# A nanobody against a bacterial N-acetyltransferase

The target, a bacterial protein of the N-acetyltransferase family: MKNKVEIIEATSADFHAIAMIYNEFIALGTATMDETLKTADDIAGWCQKFHDREKLYVLKEEDTTIGWGIIKRYSDREGYRFACETAVYITASQVGKGYGTMMKKHLIASCKKLNYKHLIAKIFANNKGSIAYNLNLGYTIVGTQQQIGFKNDRWQDVVIMQYIID

The starting nanobody: QVQLVESGGGSVQAGGSLRLSCAASGVTSSIFLMGWFRQAPGKQREFVAAINLLTGSTYYADSVKGRFTITRDNAKNTMYLQMDSLKPEDTAVYYCNAPAMLSKSKAKLYWGQGTQVTVSS

Co-folded model of the target and the binder:
Amino acid sequence: MKNKVEIIEATSADFHAIAMIYNEFIALGTATMDETLKTADDIAGWCQKFHDREKLYVLKEEDTTIGWGIIKRYSDREGYRFACETAVYITASQVGKGYGTMMKKHLIASCKKLNYKHLIAKIFANNKGSIAYNLNLGYTIVGTQQQIGFKNDRWQDVVIMQYIID
Amino acid sequence: QVQLVESGGGSVQAGGSLRLSCAASGVTSSIFLMGWFRQAPGKQREFVAAINLLTGSTYYADSVKGRFTITRDNAKNTMYLQMDSLKPEDTAVYYCNAPAMLSKSKAKLYWGQGTQVTVSS
């Protein structure tokens, strides 16, 4: 059986699914520093505030949204105009099937078209799977921010990774 | 408006078994994930297990894999945690939770009040 998999820019029809996927991570206490569950209206609010070089993509298997990815500008300060942060969220039931890599490759290609040169990923230090697949894509580790977050009554370390587009 | 009620806690000797239940009531069609967390006195709350109610996919903390099994009965809106090969370090108050997507503008994480599990050596 051939499963159609595609990555497209999110529309309002995707916002509920994006919120549901993100809320998996929020509820489990993993992969995000956000603590408040998101709604479709929250996702719409993100998109209303987007700069032209900020993008939200969904990954669909058949017609089902199973993941999303985002590109956000690093800072409004002009000297950072070539830097962005990327993040990928795949519904937990579909992890380990290469979808995270597929979405990250799409984000890298999109960042290139948007004229970024420096991509940043912020990953919980205990998320060895995410660190590993980013290393395999050519990201390198900048360092670990010890005790930078506090979540679920415990301190969280975050690994900063970077990818330089030549 | 979702309510979660845990039951099935108690005392057992090491190596024993217990089965916890978490019954959901209210707007249960709005919940898509149910999970178990535990907290021992003086320690931080930790994730134990979760089940996606739409897909049936299950998730386990490394410390409980192979010993605990999470299941669901959608007809009763109830999630179960079968705990086998219990160890003293499993002693904790066990809480269930469920994120609910109540509307396009409202989502809330619901918690039960907890059930005590005590494992003696």

Residues are numbered sequentially along each chain, not by an antibody scheme. All structures and binding effects here are computed predictions, and none has been measured.

The site centres on a target helix bearing His16, Met20, Asn23, Glu24, Ala27 and Leu28, and on the stretch from Leu37 to Asp41. The binder's CDR1 rests on the helix, while framework Phe37 and Phe47 cover the target's Leu28. CDR3 spans the helix and the adjoining stretch. At the margins, CDR2 meets the target's Ala92 and Ser93, and framework Gln44 meets its Asp153 and Arg154.

## 1. S57L+Y59G

Carrying S57L+Y59G, the binder is predicted to bind worse than the running best, here the starting sequence. In CDR2, Leu57 packs against the target's Ser93, which serine only grazes. Glycine, however, has no side chain to replace Tyr59 on the target's Ala92, and that loss may outweigh the gain. Neither swap is kept.

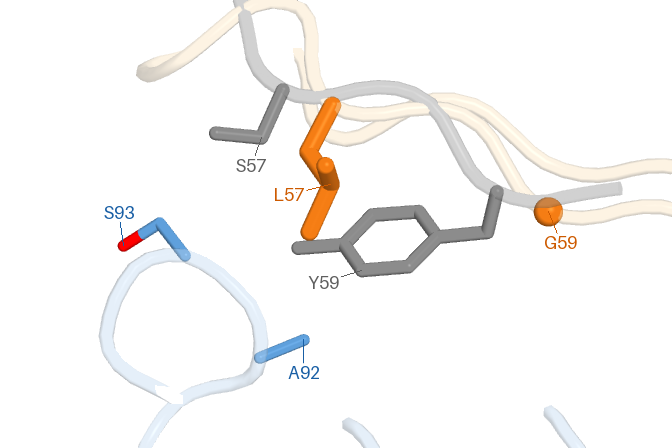
S57L+Y59G beside the target's Ala92 and Ser93, with old side chains gray, new ones orange and target residues blue. These views use one predicted model apiece and draw its polar contacts as dashes; some don't hold up in repeat predictions, and the text doesn't count them.

## 2. N52A+A107S

The N52A+A107S variant is expected to bind far less strongly, and it finds no reliable placement on the target. In the running best, CDR2's Asn52 only brushes the target's Glu24, whereas CDR3's Ala107 lies against its Leu37. A hydroxyl may be unwelcome beside that leucine, though either swap could be responsible. Both are dropped.

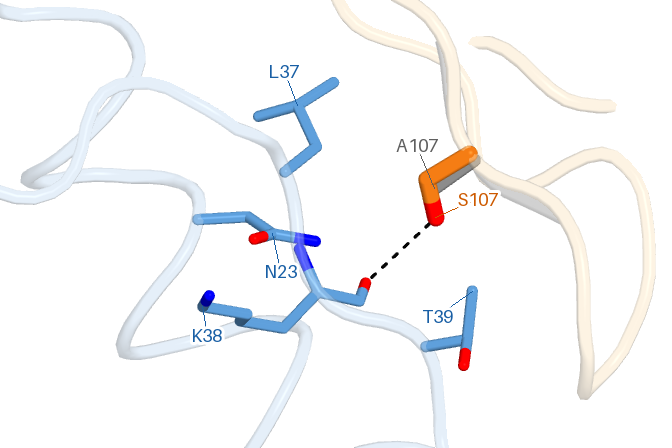
A107S with the target's Asn23, Leu37, Lys38 and Thr39.

## 3. F32L+S103D

By the model's reckoning, F32L+S103D is a weaker binder than the running best. CDR1's Phe32 covers the target's Met20 and Asn23, but the smaller leucine reaches only Met20. In CDR3, Asp103 stays as peripheral to the target's Thr39 as serine, and Met101 adds contact with the target's Ala19. Losing the broad aromatic face is a plausible cost, and the pair is set aside.

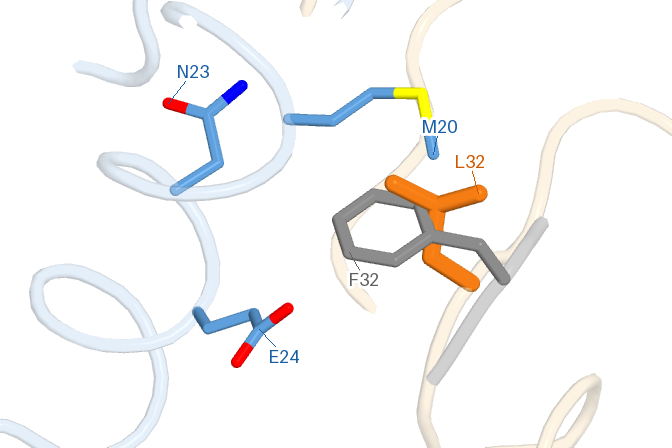
F32L with the target's Met20, Asn23 and Glu24.

## 4. S57N+S105T

The predicted result of S57N+S105T is a setback. The binder's Asn57 packs against and hydrogen-bonds to the target's Ser93, and its Tyr59 gains a bond to Glu24. In CDR3, Thr105 still touches the target's Asp41, but neighbouring Lys104 loses its backbone bond to Ala40 and its packing on Asp41. Threonine's branch may disturb this turn. The starting sequence stands.

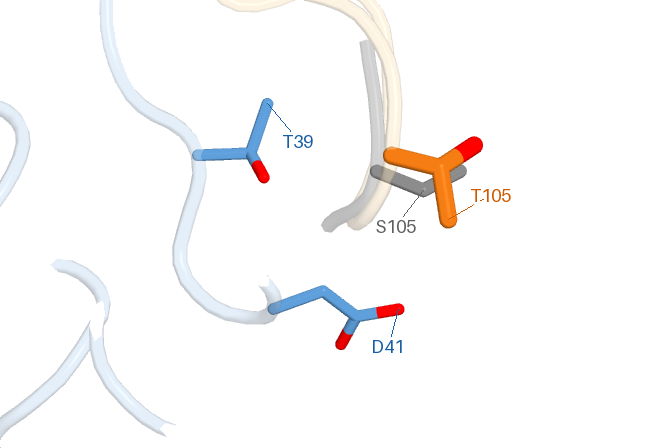
S105T with the target's Thr39 and Asp41.

## 5. S57T+Y59R

S57T+Y59R comes out as probably tighter than the running best in the model. With an added methyl group, the binder's Thr57 packs on the target's Ala92 and Ser93. Arg59 keeps tyrosine's contact with Ala92 and also reaches the target's Leu28, a reminder that arginine's long stem can serve as a packing surface. Either swap may supply the gain, and together they form the new running best.

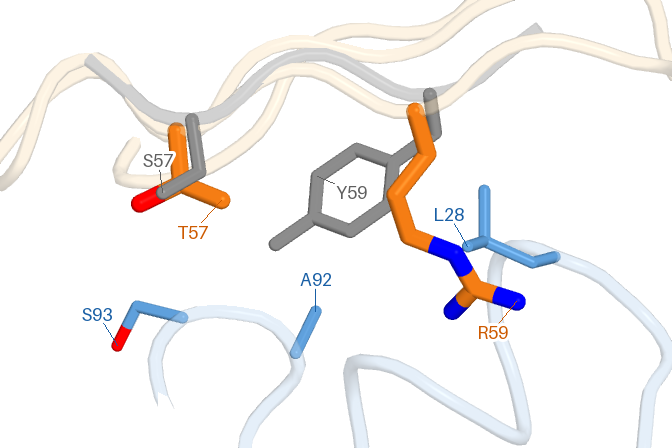
S57T+Y59R with the target's Leu28, Ala92 and Ser93.

## 6. K104R+S105P

With K104R+S105P, the binder is predicted to bind far worse, and its position becomes uncertain. In the running best, the backbone of CDR3's Lys104 bonds to the target's Thr39, Ala40 and Asp41, while Ser105 rests on Asp41. Proline lacks an amide hydrogen and restricts the backbone, so it may break this arrangement, although arginine could contribute. Neither is retained.

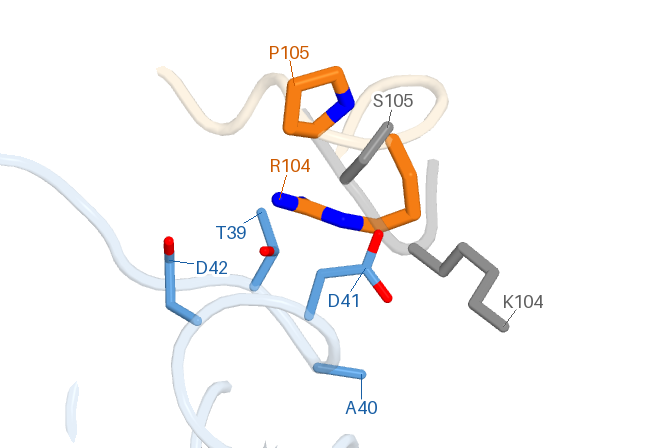
K104R+S105P laid onto the earlier design's pose, with the target's Thr39, Ala40, Asp41 and Asp42.

## 7. L33I+P99A

The L33I+P99A variant probably binds as strongly as the running best, according to the model. CDR1's residue 33 shifts from the target's Leu28 to Glu24 and Ala27, while CDR3's Ala99 keeps proline's contact with Leu37 but not Ala27. The binder's Lys104 loses its hold on the target's Ala40 and Asp41, yet framework Gln39 and Gln44 gain bonds to Asp153 and the Trp155 backbone, respectively. These shifts may cancel, and the running best is unchanged.

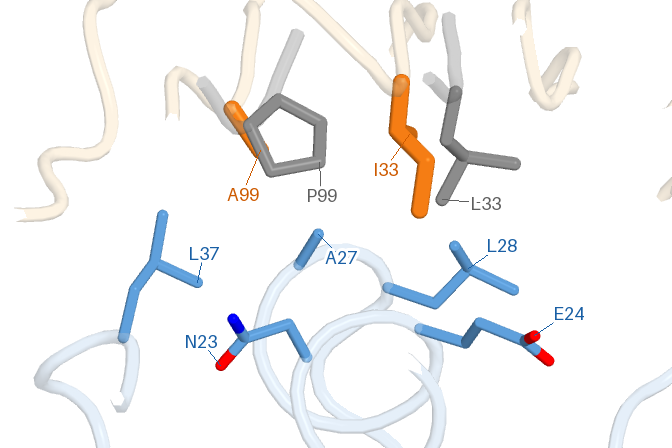
L33I+P99A with the target's Asn23, Glu24, Ala27, Leu28 and Leu37.

## 8. L54A+L109I

The model rates L54A+L109I a much weaker binder. CDR2's residue 54 gives up a faint touch on the target's Met20, while Thr55 gains packing on Ser93. CDR3's Leu109 bridges the target's Ala27 and Leu37, but isoleucine, branching nearer the backbone, meets only Leu37. Shape may matter here, though these small losses hardly explain so large a drop. Both swaps are discarded.

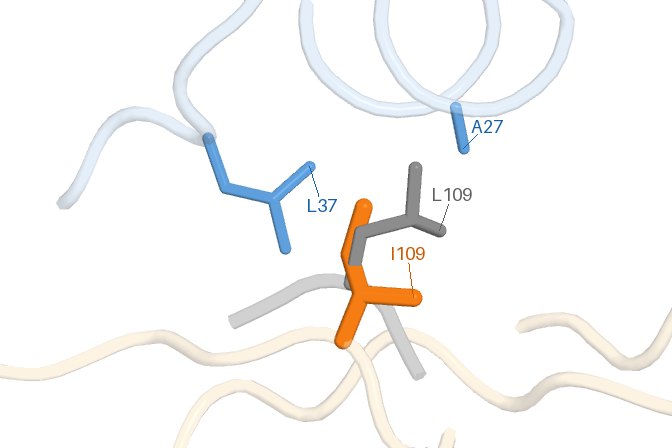
L109I with the target's Ala27 and Leu37.

## 9. M101Q+S105T

For M101Q+S105T, the computed outcome is a setback. CDR3's Gln101 preserves methionine's packing on the target's His16 and Met20 and adds a hydrogen bond to Asn23. The framework also gains contacts with the target's Asn152, Asp153 and Trp155. Thr105 remains on Asp41, but the binder's Lys104 again loses its backbone bond to the target's Ala40. That loss, or the cost of stripping water from glutamine, may offset the gains. The pair is not kept.

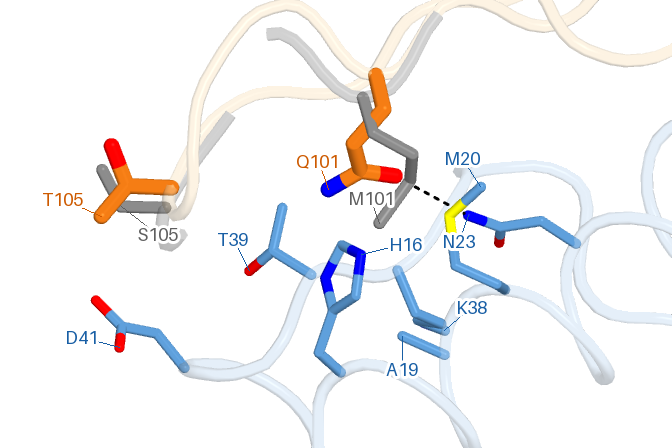
M101Q+S105T with the target's His16, Met20, Asn23, Thr39 and Asp41.

## 10. R59V+A107M

R59V+A107M is predicted to be far looser than the running best, with no dependable binding geometry. Valine is probably too short to copy the reach of the binder's Arg59 to the target's Leu28 and Ala92. Methionine, conversely, may be too long for the space that CDR3's Ala107 fills beside the target's Leu37. The effects cannot be separated, and both swaps are dropped.

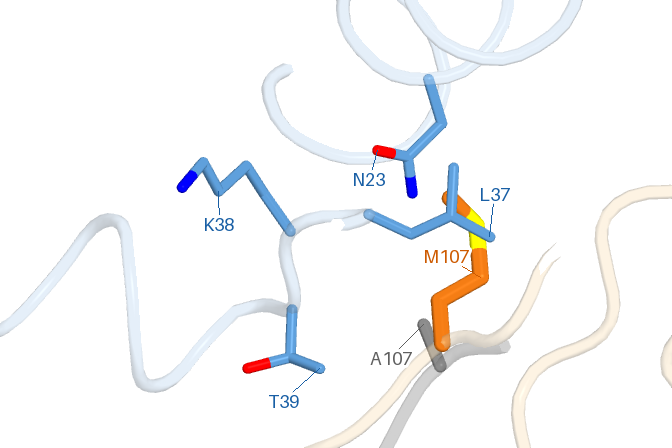
A107M laid onto the earlier design's pose, with the target's Asn23, Leu37, Lys38 and Thr39.

## 11. L54I+A107L

Carrying L54I+A107L, the binder is expected to bind far worse, and again it cannot be placed reliably. The binder's Leu54 only skims the target's Met20, making Ala107, against Leu37, the likelier sensitive position. Serine, methionine and leucine there all accompany the same failure, each with a different partner swap. This suggests a need for something both small and nonpolar. The running best stands.

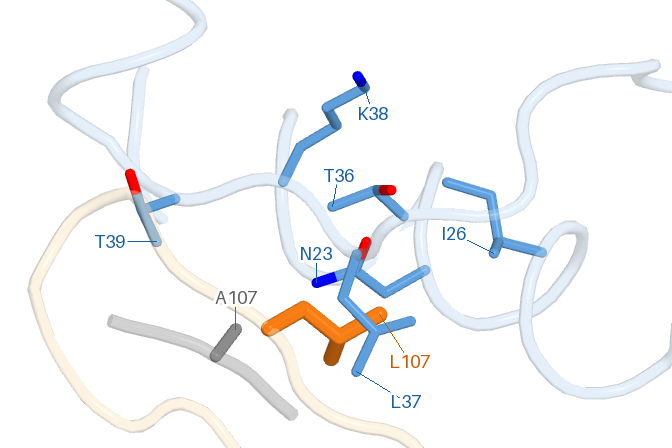
A107L laid onto the earlier design's pose, with the target's Asn23, Ile26, Thr36, Leu37, Lys38 and Thr39.

## 12. S105T+K108N

The S105T+K108N variant probably binds much less strongly in the model. In CDR3, Thr105 still packs on the target's Asp41, and Asn108, like lysine, hardly reaches its Leu37. The binder's Thr55 gains contact with the target's Ser93. A positive charge is removed, but the contacts do not explain the drop. Neither swap is carried forward.

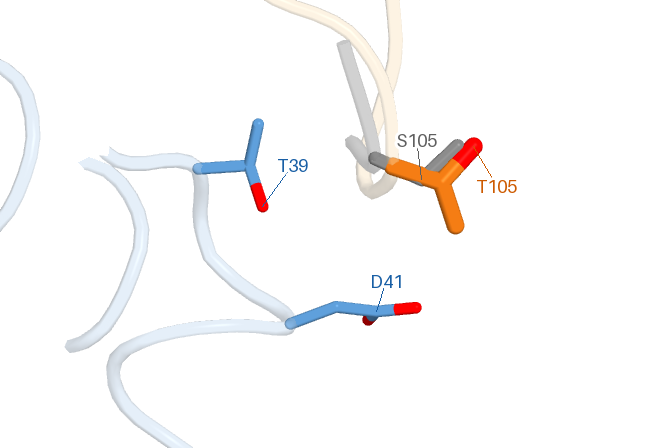
S105T beside the target's Thr39 and Asp41.

## 13. N52R+K104R

By the model's reckoning, N52R+K104R is a far weaker binder. CDR2's Arg52 forms a salt bridge with the target's Glu24 and a hydrogen bond to Thr91. CDR3's Arg104 keeps the backbone bonds and trades packing on the target's Asp41 for a salt bridge. The contacts look favorable and leave the result unexplained, although charged groups must shed water to pair and may gain little overall. Both arginines are rejected.

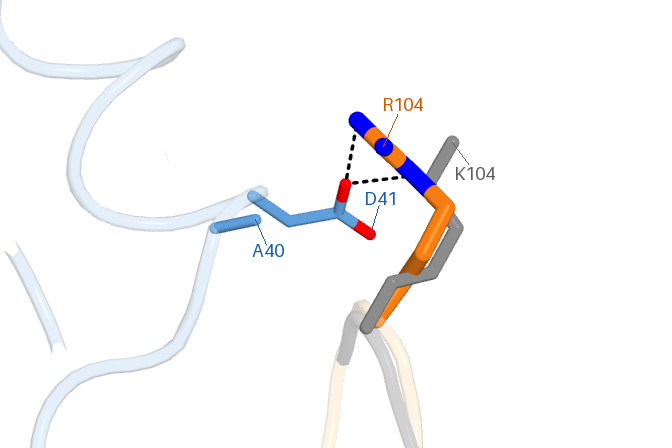
K104R with the target's Ala40 and Asp41.

## 14. L33F+S105R

L33F+S105R amounts to a large predicted setback. CDR1's Phe33 keeps the target's Leu28 and adds Glu24, to which the binder's Asn52 now bonds. Arg105 packs and forms a salt bridge with the target's Asp41, but the binder's Lys104 loses its Ala40 backbone bond and its Asp41 packing. Larger side chains may displace CDR3, though design 7 tolerates similar losses, so they are an incomplete explanation. The pair is dropped.

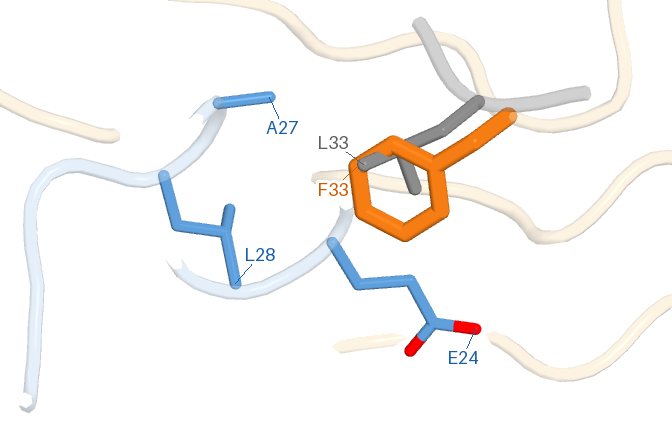
L33F with the target's Glu24, Ala27 and Leu28.

## 15. S103G+K106Y

The prediction marks S103G+K106Y as probably looser than the running best. Both CDR3 positions lie at the fringe of the target's Thr39. Glycine loses that light contact, and tyrosine gains nothing over lysine. With so little changing at the interface, added loop flexibility or the lost charge may be responsible. Neither swap stays.

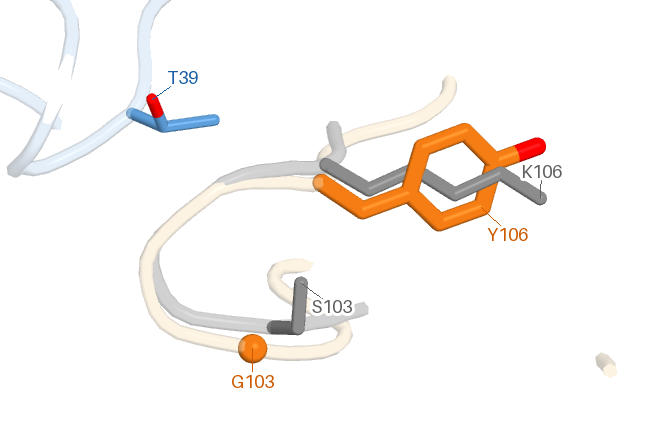
S103G+K106Y with the target's Thr39.

## 16. T57S+S105T

With T57S+S105T, the binder is predicted to bind worse. Without the methyl group, its residue 57 keeps the target's Ser93 but loses Ala92. Thr105 stays on the target's Asp41, and the binder's Lys104 once more loses its backbone bond to Ala40, while framework Gln39 gains a bond to the target's Asp153. Every design containing S105T fares worse, although it never appears alone. Thr57 and Ser105 remain.

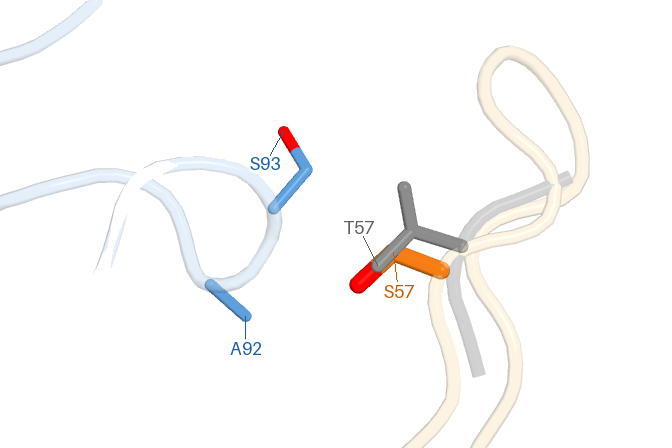
T57S with the target's Ala92 and Ser93.

## 17. F32W+N97M

The F32W+N97M variant probably binds more strongly, by the model's estimate. In the running best, CDR1's Phe32 packs only on the target's Met20, whereas tryptophan's larger ring covers Asn23 as well. CDR3's Met97 packs against the target's Ala27, which asparagine scarcely reaches. Both swaps extend nonpolar cover over the helix, a plausible source of the gain, and both are kept.

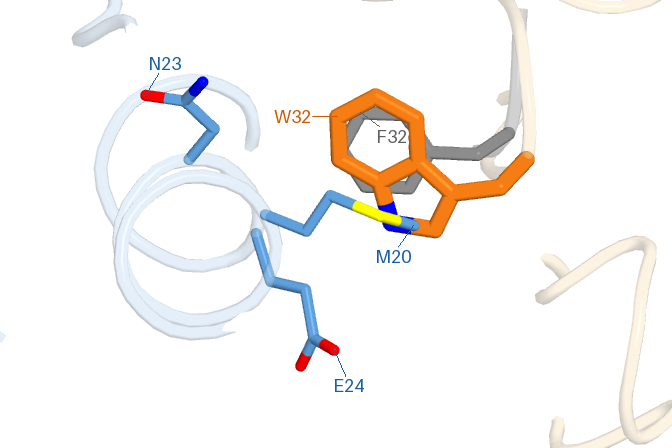
F32W with the target's Met20, Asn23 and Glu24.

## What the target asks of a binder

The best design overall is design 17, which carries F32W+S57T+Y59R+N97M and is predicted, with a confidently modelled interface, to bind far better than the start.

Its sequence: QVQLVESGGGSVQAGGSLRLSCAASGVTSSIWLMGWFRQAPGKQREFVAAINLLTGTTRYADSVKGRFTITRDNAKNTMYLQMDSLKPEDTAVYYCMAPAMLSKSKAKLYWGQGTQVTVSS

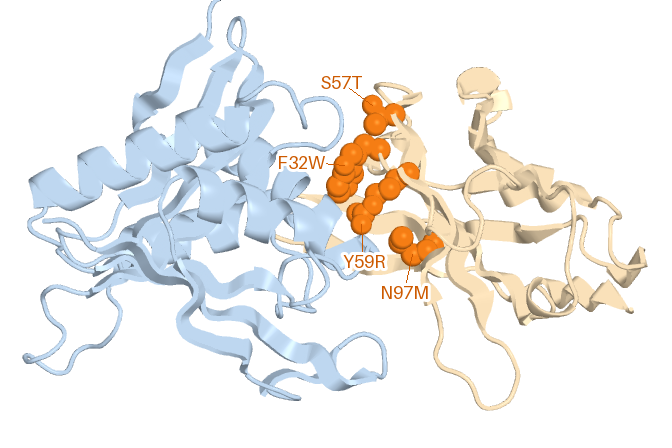
The final complex, with the target pale blue, the binder pale orange and side chains that differ from the start as orange spheres.

The predictions favor close, largely nonpolar packing along the target's helix. On the binder, this means a broad aromatic at 32 over Met20 and Asn23, methionine at 101 against His16 and Met20, and Met97, Pro99 and Leu109 around Ala27. The binder's Leu33, Phe37, Phe47, Ala50 and long-stemmed Arg59 surround the target's Leu28. At the margins, the binder's Thr55 and Thr57 cover the target's Ala92–Ser93 patch, and Gln44 bonds to Asp153 and Arg154.

In CDR3, the predictions favor keeping Lys104, whose backbone pairs with the target's Thr39 to Asp41, a small serine at 105, and alanine at 107 against the target's Leu37. They disfavor designs that enlarge 105 or 107, shorten 32 or 59, or add arginines opposite the target's Glu24 and Asp41. Because every swap comes with a partner, these preferences are inferences, but in the model a close fit counts for more than extra polar bonds.